The target was a RidA family protein from Alphaproteobacteria, possibly a single domain of it.

Target sequence: METERYDIIEGPGRPSICLGMARGDWFTTCCTANDFSLDITGQTRDIFDVFDRHMAEAGTDISKVLFVQFWLKHMSDYDAVNAVWADWIDPENPPARSCVRADMANPNALIEIRIYAARD

Starting nanobody (VHH) binder, numbered sequentially along the chain: QVKLQESGGGLVQPGESLTLSCAVSVRLSDNFYLGWYRQAPGKQREMVASINSEGRTYYLDSVKGRFTVSRDNTKNTVKLQMNSLKPEDTAIYYCNAIEIRGGKGRAYWGQGTQVTVSS

Computed backbone of the complex, before any changes:
Amino acid sequence: METERYDIIEGPGRPSICLGMARGDWFTTCCTANDFSLDITGQTRDIFDVFDRHMAEAGTDISKVLFVQFWLKHMSDYDAVNAVWADWIDPENPPARSCVRADMANPNALIEIRIYAARD
Amino acid sequence: QVKLQESGGGLVQPGESLTLSCAVSVRLSDNFYLGWYRQAPGKQREMVASINSEGRTYYLDSVKGRFTVSRDNTKNTVKLQMNSLKPEDTAIYYCNAIEIRGGKGRAYWGQGTQVTVSS
């Protein structure tokens, strides 16, 4: 059973991680935004752009997402994030989602998101 | 079927520049993510640069400030400008397109073009 990894992070002073991976019928990906200067809407769209790429590479899609975890720096952003979510998600296949307050490792990150999806 | 054809690879010296170009066989629309991946010997393929339908760009950290991705929807092309090339940039570079239809993404890949930066 082969393991695929997406966006491997390595180099001097960098932790050895990847943003996404797949093995068998299992897929997960997680990240913060690429551009932390963006507002909450922009940072959320950055993350979903990464997720769209990783799902396509893994041969899965939004309709097969099972679990979603949001970590928000400020709960006052909840409604803005939900607007971006409503535009991105497949309403016919809603995943199990949790949304909680957290501090991320980068202080300029307003949100971090993890998803798990099935794949064939 | 979406076909992708890369061009512009070659052998260069450290510090030099190259422009990679990719011709896309279908009309580019708002439903495409476009980008460049690379694979060095013994390494997994990695995303180098991506550009979404709104023109927002994403870069591998090690190439930020040196590489620039762009798309021209009227010419159906995506380009990667690579400046200040280093030996560690040596790889096969692949053009990539991800078409989103009905919330589902399909990835298409070019055959790759070799970039070699002498050490």

All structures and changes in binding described here were computed, and none was checked by measurement.

In round 1, the computed result for Y33R was much weaker binding than for the starting design, the initial baseline. Binder Tyr33, in CDR1, had hydrogen-bonded to and packed against target Asp49 and Asp52 on a helical surface. With arginine, no reliable pose was found. Although a positive charge might seem to suit these acids, it probably could not replace the rigid ring and well-placed hydroxyl. The swap was dropped.

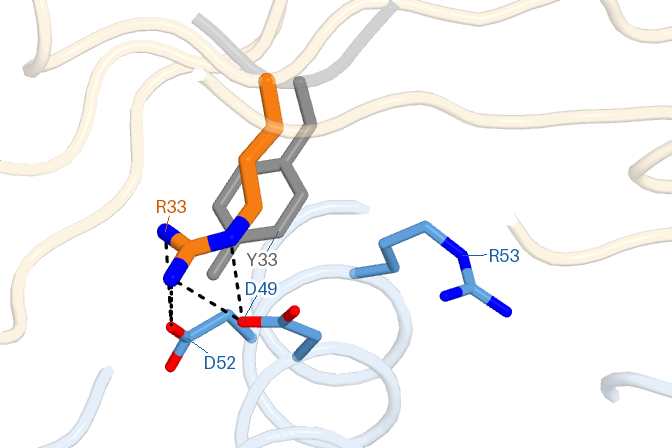
Y33R beside target Asp49, Asp52 and Arg53, with the old side chain in gray, the new one in orange and target residues in blue. Dashes in these pictures mark polar contacts in a single prediction; a bond that most other predictions lack is treated as absent in the text.

With S50G in round 2, the predicted association deteriorated sharply. Ser50, in CDR2 of the binder, had only grazed target Arg53, yet the glycine variant could not be placed with confidence. So light a contact does not explain the loss, though glycine may have loosened the local backbone. Ser50 was retained.

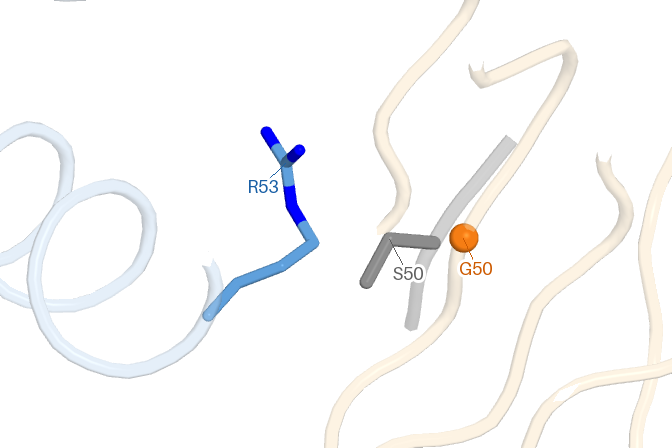
S50G next to target Arg53.

Taken on its own, E54S appeared to disfavor binding in the round 3 prediction. Neither glutamate nor serine at this CDR2 position made lasting contact with the target. Elsewhere, binder Glu46 came close to target Glu10, a potentially repulsive pairing, but its link to the swap was unclear. The baseline stood.

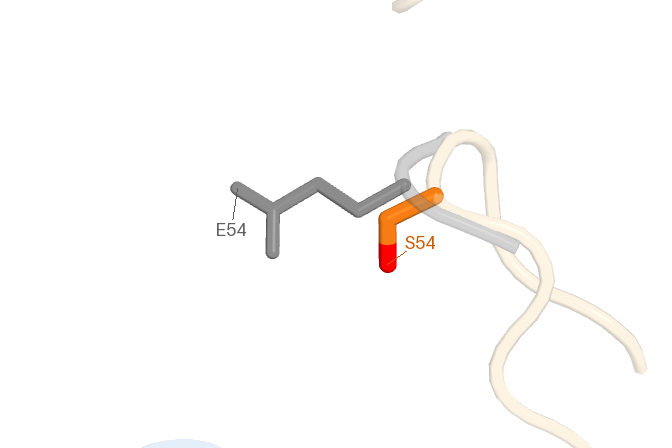
E54S, with no target residue near enough to be drawn.

The I98A swap of round 4 was predicted to hurt binding. In CDR3, binder Ile98 had rested against target Arg53 and Ala56, where a branched hydrocarbon can cover both the arginine's aliphatic stem and the alanine's methyl group. The alanine variant had no dependable pose, perhaps because it was too small to fill that space, and was set aside.

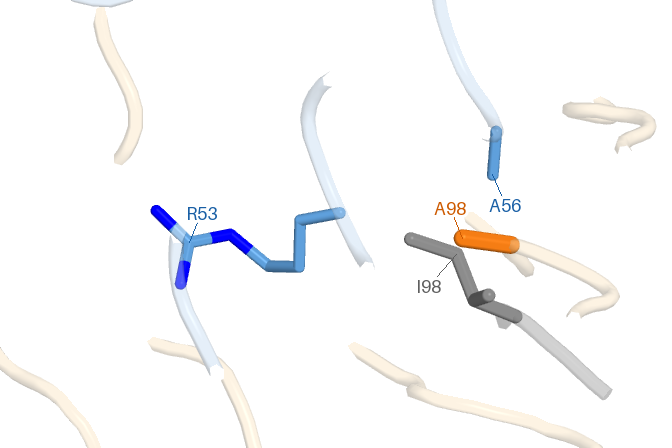
I98A facing target Arg53 and Ala56.

For R56I, round 5 computed far weaker binding. Binder Arg56, in CDR2, had formed salt bridges with target Asp46 and Asp49, which lie about one helical turn apart. Isoleucine has neither the charge nor the reach to pair with them, which plausibly explains why the complex could no longer be modelled reliably. Arg56 stayed.

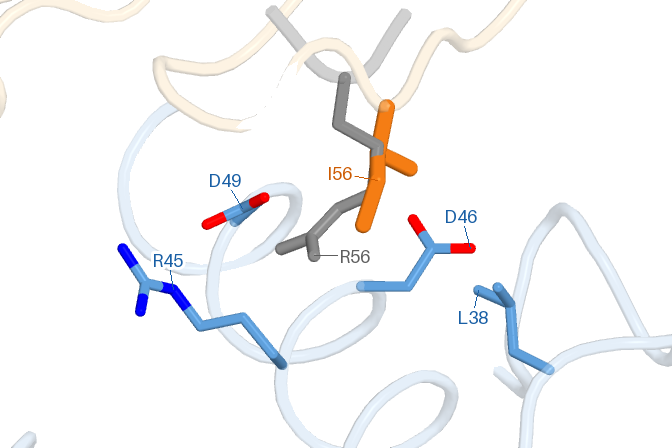
R56I near target Arg45, Asp46 and Asp49.

With N31K in round 6, the modelled association improved. Asn31, in the binder's CDR1, had made no persistent target contact, whereas the longer, positively charged lysine formed a salt bridge with target Asp52. Binder Tyr33 also gained packing against target Arg53, and binder Ile100 against Asp52. The gain probably came from adding a complementary charge without giving up an existing contact at that position. The N31K design became the baseline.

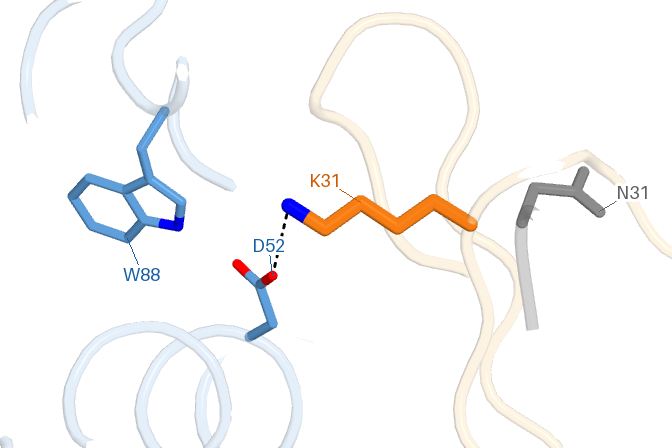
N31K with target Asp52 and Trp88.

R56T alone, in round 7, was predicted to disfavor binding strongly. In the new baseline, binder Arg56 was salt-bridged to target Asp46, while the threonine variant yielded no trustworthy pose. A short polar side chain thus served no better than a hydrophobic one, suggesting that charge and length mattered here. The swap was not kept.

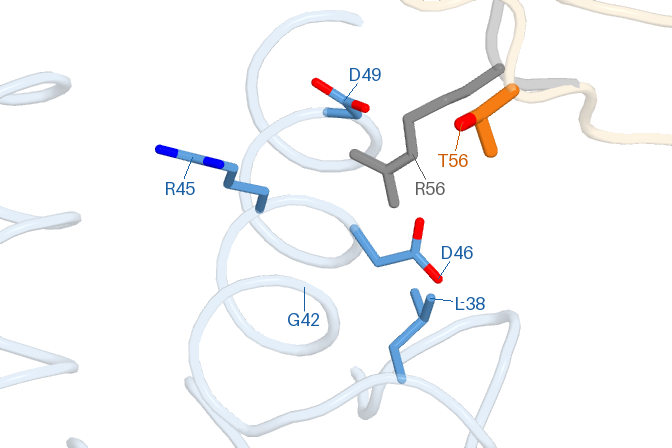
R56T near target Arg45, Asp46 and Asp49.

The N52T+I98D pair of round 8 was expected to hurt binding badly. Binder Asn52, in CDR2, had hydrogen-bonded to target Asp49, and binder Ile98 had lain against target Arg53 and Ala56. The variant's placement was too uncertain to assign new contacts. Aspartate may have been a poor fit for a site of nonpolar packing, even beside an arginine, but the effects of the two swaps could not be separated. Both were discarded.

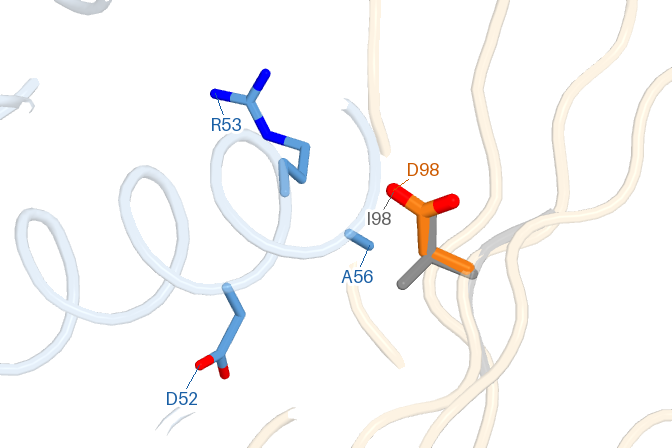
I98D near target Asp52, Arg53 and Ala56, with the variant laid onto the earlier design's pose.

Round 9 gave, for I98F, much weaker computed binding. The fit of binder Ile98 against target Arg53 and Ala56 gave way to a complex with no well-defined pose. Phenylalanine is hydrophobic too, but larger and flat. Together with the alanine result, this suggested that the site needed a particular size and shape as well as a nonpolar surface. Ile98 remained.

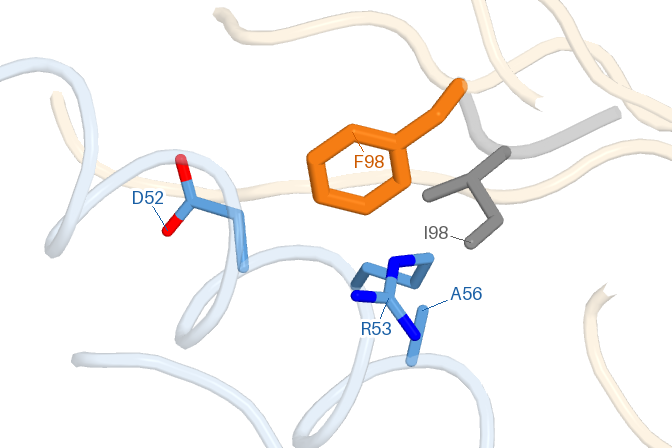
I98F near target Asp52, Arg53 and Ala56.

With Y58L+G103N in round 10, the predicted association worsened greatly. Binder Tyr58, in CDR2, had packed against target Asn34, Asp46 and Asp49 and hydrogen-bonded to both aspartates. Binder Gly103, in CDR3, had merely brushed target Asp61 and Ile62. No credible pose emerged for the variant. Leucine offers the acids no hydrogen bond, and asparagine adds bulk where glycine had none, so either swap could have been responsible. Neither was adopted.

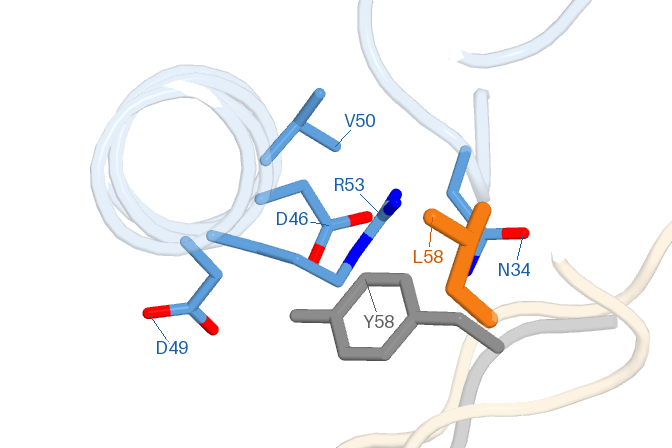
Y58L among target Asn34, Asp46, Asp49, Val50 and Arg53.

On its own, K104V appeared strongly unfavorable to binding in the round 11 model. Valine at this CDR3 position packed against target Asp61, as lysine had. The contact changes lay instead at binder Tyr58, which lost its hydrogen bonds to target Asp46 and Asp49 and its packing on Asp46, and now leaned on Val50 and Arg53. Removing a positive charge near Asp61 may have shifted the binder, although the lysine had not formed a salt bridge there. The baseline was unchanged.

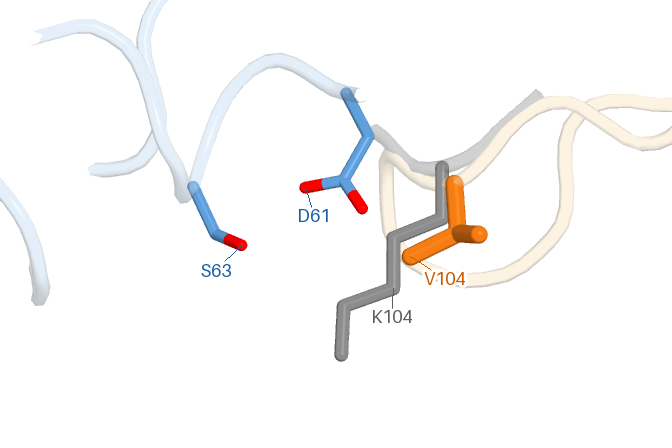
K104V beside target Asp61 and Ser63.

In round 12, the K104M swap was predicted to hurt binding severely. Binder Lys104 had lain against target Asp61, and with methionine the binder had no convincing placement. Because methionine approximates lysine's length and flexibility but lacks its charge, this result and the valine one pointed to the charge as the useful feature. Lys104 was kept.

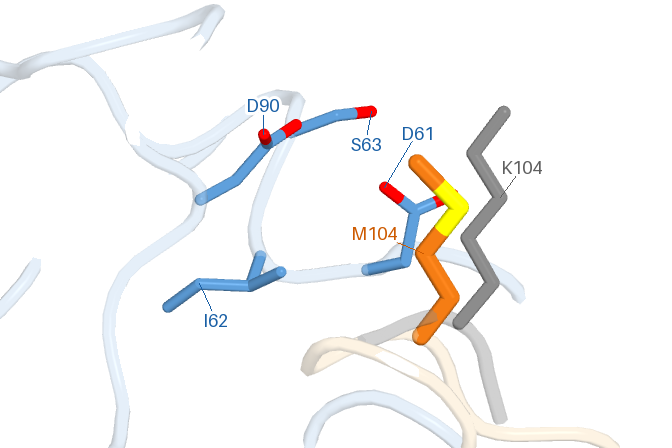
K104M near target Asp61, Ile62, Ser63 and Asp90.

The computed result for N52S, in round 13, was tighter binding. Binder Asn52 had hydrogen-bonded to target Asp49, whereas the smaller serine made only glancing contact with it. Binder Arg56 lost its salt bridge to target Asp46 and packed against the like-charged target Arg45. Binder Tyr58 lost its hydrogen bond and packing with Asp46 and gained packing on target Val50. These contacts do not readily explain the improvement, though a smaller residue may have let CDR2 settle differently. N52S joined N31K in the baseline.

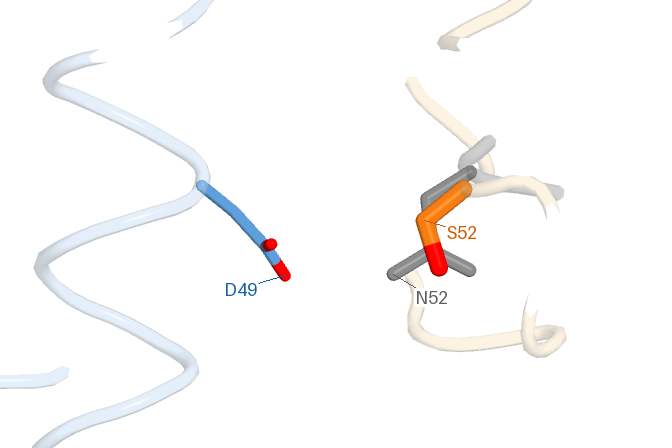
N52S beside target Asp49.

With R56Q in round 14, the modelled association deteriorated steeply. Binder Arg56 now lay against target Arg45 and formed a salt bridge with target Asp49. Glutamine would remove the repulsion from Arg45 and could still donate hydrogen bonds, but the variant gave no reliable pose. The attraction to the acid apparently outweighed the nearby like charge, and the swap was rejected.

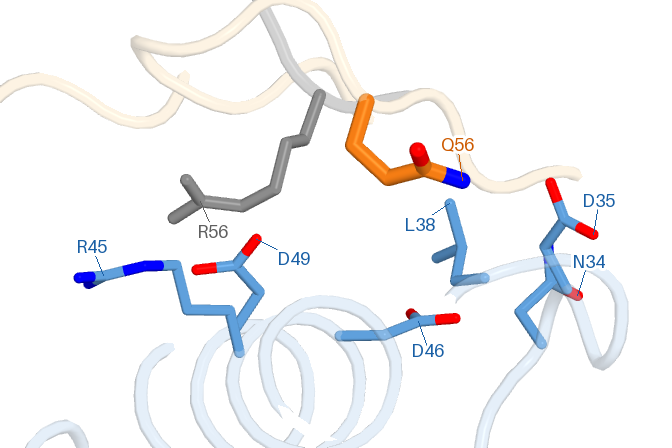
R56Q near target Asn34, Arg45, Asp46 and Asp49.

Round 15 applied Y33R to the current baseline, where it was predicted to disfavor binding heavily. Binder Tyr33 had still been hydrogen-bonded to and packed against target Asp49 and Asp52, and arginine once more left the pose unresolved. The swaps accumulated since round 1 had evidently not made the tyrosine dispensable, so it stayed.

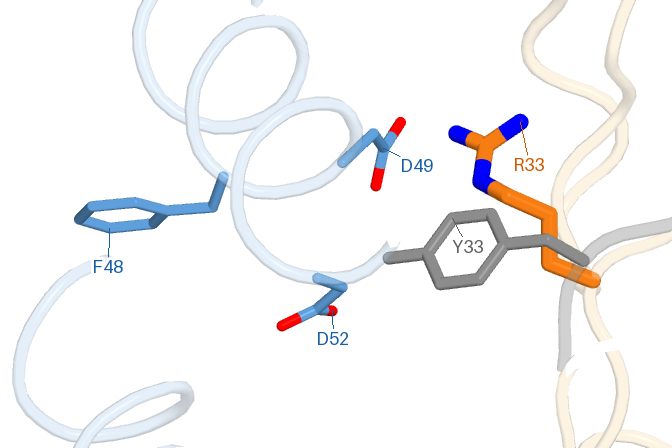
Y33R near target Phe48, Asp49 and Asp52, with the variant laid onto the earlier design's pose.

The R56Y swap in round 16 was computed to hurt binding greatly. Binder Arg56 had paired with target Asp49 while packing on target Arg45, and the tyrosine variant could not be positioned with any certainty. An aromatic ring can stack on an arginine but cannot form a salt bridge. Every replacement tried here had removed the positive charge, the likeliest common cause of the losses. The baseline stood.

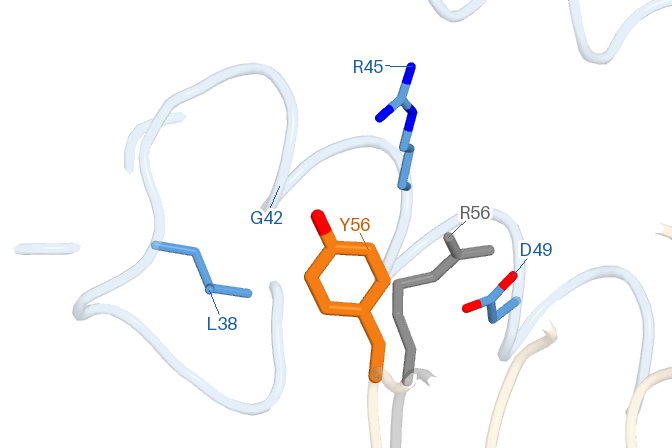
R56Y near target Leu38, Arg45 and Asp49.

For Y33E, the round 17 computation gave far weaker binding. The hydrogen bonds and packing of binder Tyr33 with target Asp49 and Asp52 were replaced by no dependable arrangement. Glutamate would probably be repelled by these acids, but since arginine had also fared poorly, loss of the ring and hydroxyl was the more general explanation. The swap was dropped.

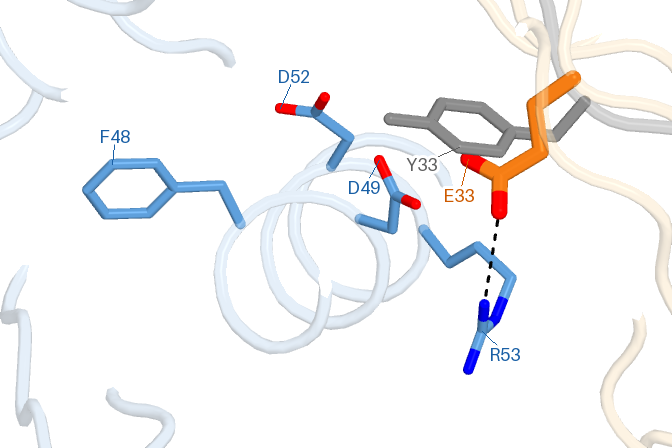
Y33E near target Phe48, Asp49, Asp52 and Arg53.

With F32S+Y58R in round 18, the predicted association improved. Binder position 32, in CDR1, had no stable target contact as either phenylalanine or serine. At binder position 58, arginine kept the tyrosine's packing against target Asn34 and Val50, and added a salt bridge with Asp46 and a hydrogen bond to the backbone of Thr32, despite approaching the like-charged target Arg53. Binder Tyr37, in the framework, also gained a hydrogen bond to Arg53. The contacts suggested Arg58 as the main contributor, but neither swap was tested alone. Both were carried forward.

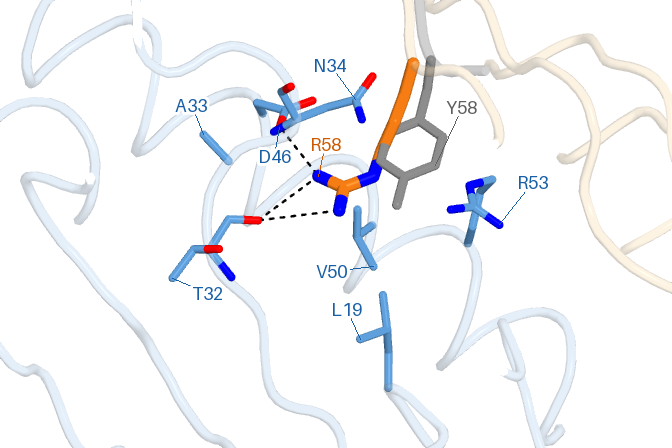
Y58R among target Thr32, Asn34, Asp46, Val50 and Arg53.

The best design overall carried N31K+F32S+N52S+Y58R. It was predicted to bind far better than the starting nanobody, and its interface was modelled with confidence.

Final sequence: QVKLQESGGGLVQPGESLTLSCAVSVRLSDKSYLGWYRQAPGKQREMVASISSEGRTRYLDSVKGRFTVSRDNTKNTVKLQMNSLKPEDTAIYYCNAIEIRGGKGRAYWGQGTQVTVSS

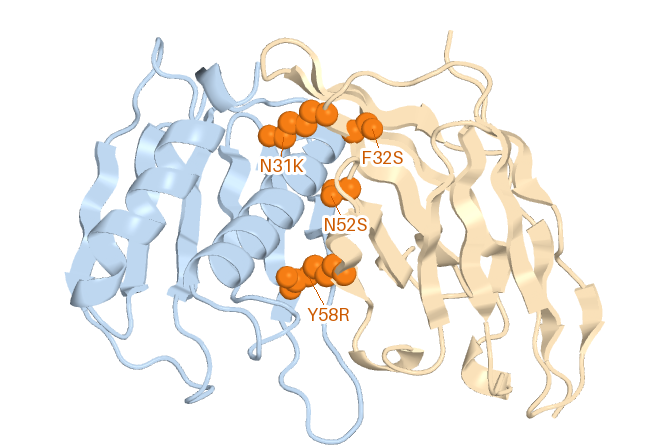
The whole final complex, with the target in pale blue, the binder in pale orange and side chains that differ from the start as orange spheres.

Overall, the predictions favored a binder that met the target's acidic helical surface with long, positively charged side chains: Lys31 for target Asp52, Arg56 for Asp49 and Arg58 for Asp46. Binder position 33 was best served by tyrosine, which combined hydrogen bonds to Asp49 and Asp52 with packing that extended to Arg53. Position 98 favored a medium-sized, branched hydrophobic residue against target Arg53 and Ala56, and position 104 a lysine beside target Asp61. Serine was preferred over asparagine at position 52 and over glycine at position 50, and glutamate over serine at position 54, for reasons the contacts left open.

Other binder positions supported the final model but were never varied. Tyr37 hydrogen-bonded to target Arg53 and Glu57, while Gln44, Met47 and Ile100 packed against target Ile8, Arg53 and Asp52, respectively. Tyr59 and Lys64 hydrogen-bonded to the target loop at Asn34, and the binder's own Asp61 formed a salt bridge with target Arg14.

The predictions argued against neutral replacements for binder Arg56 or Lys104, against either charge in place of Tyr33, and against shrinking or enlarging Ile98. Positive charge was favored where it could reach a target acid while the existing packing was preserved.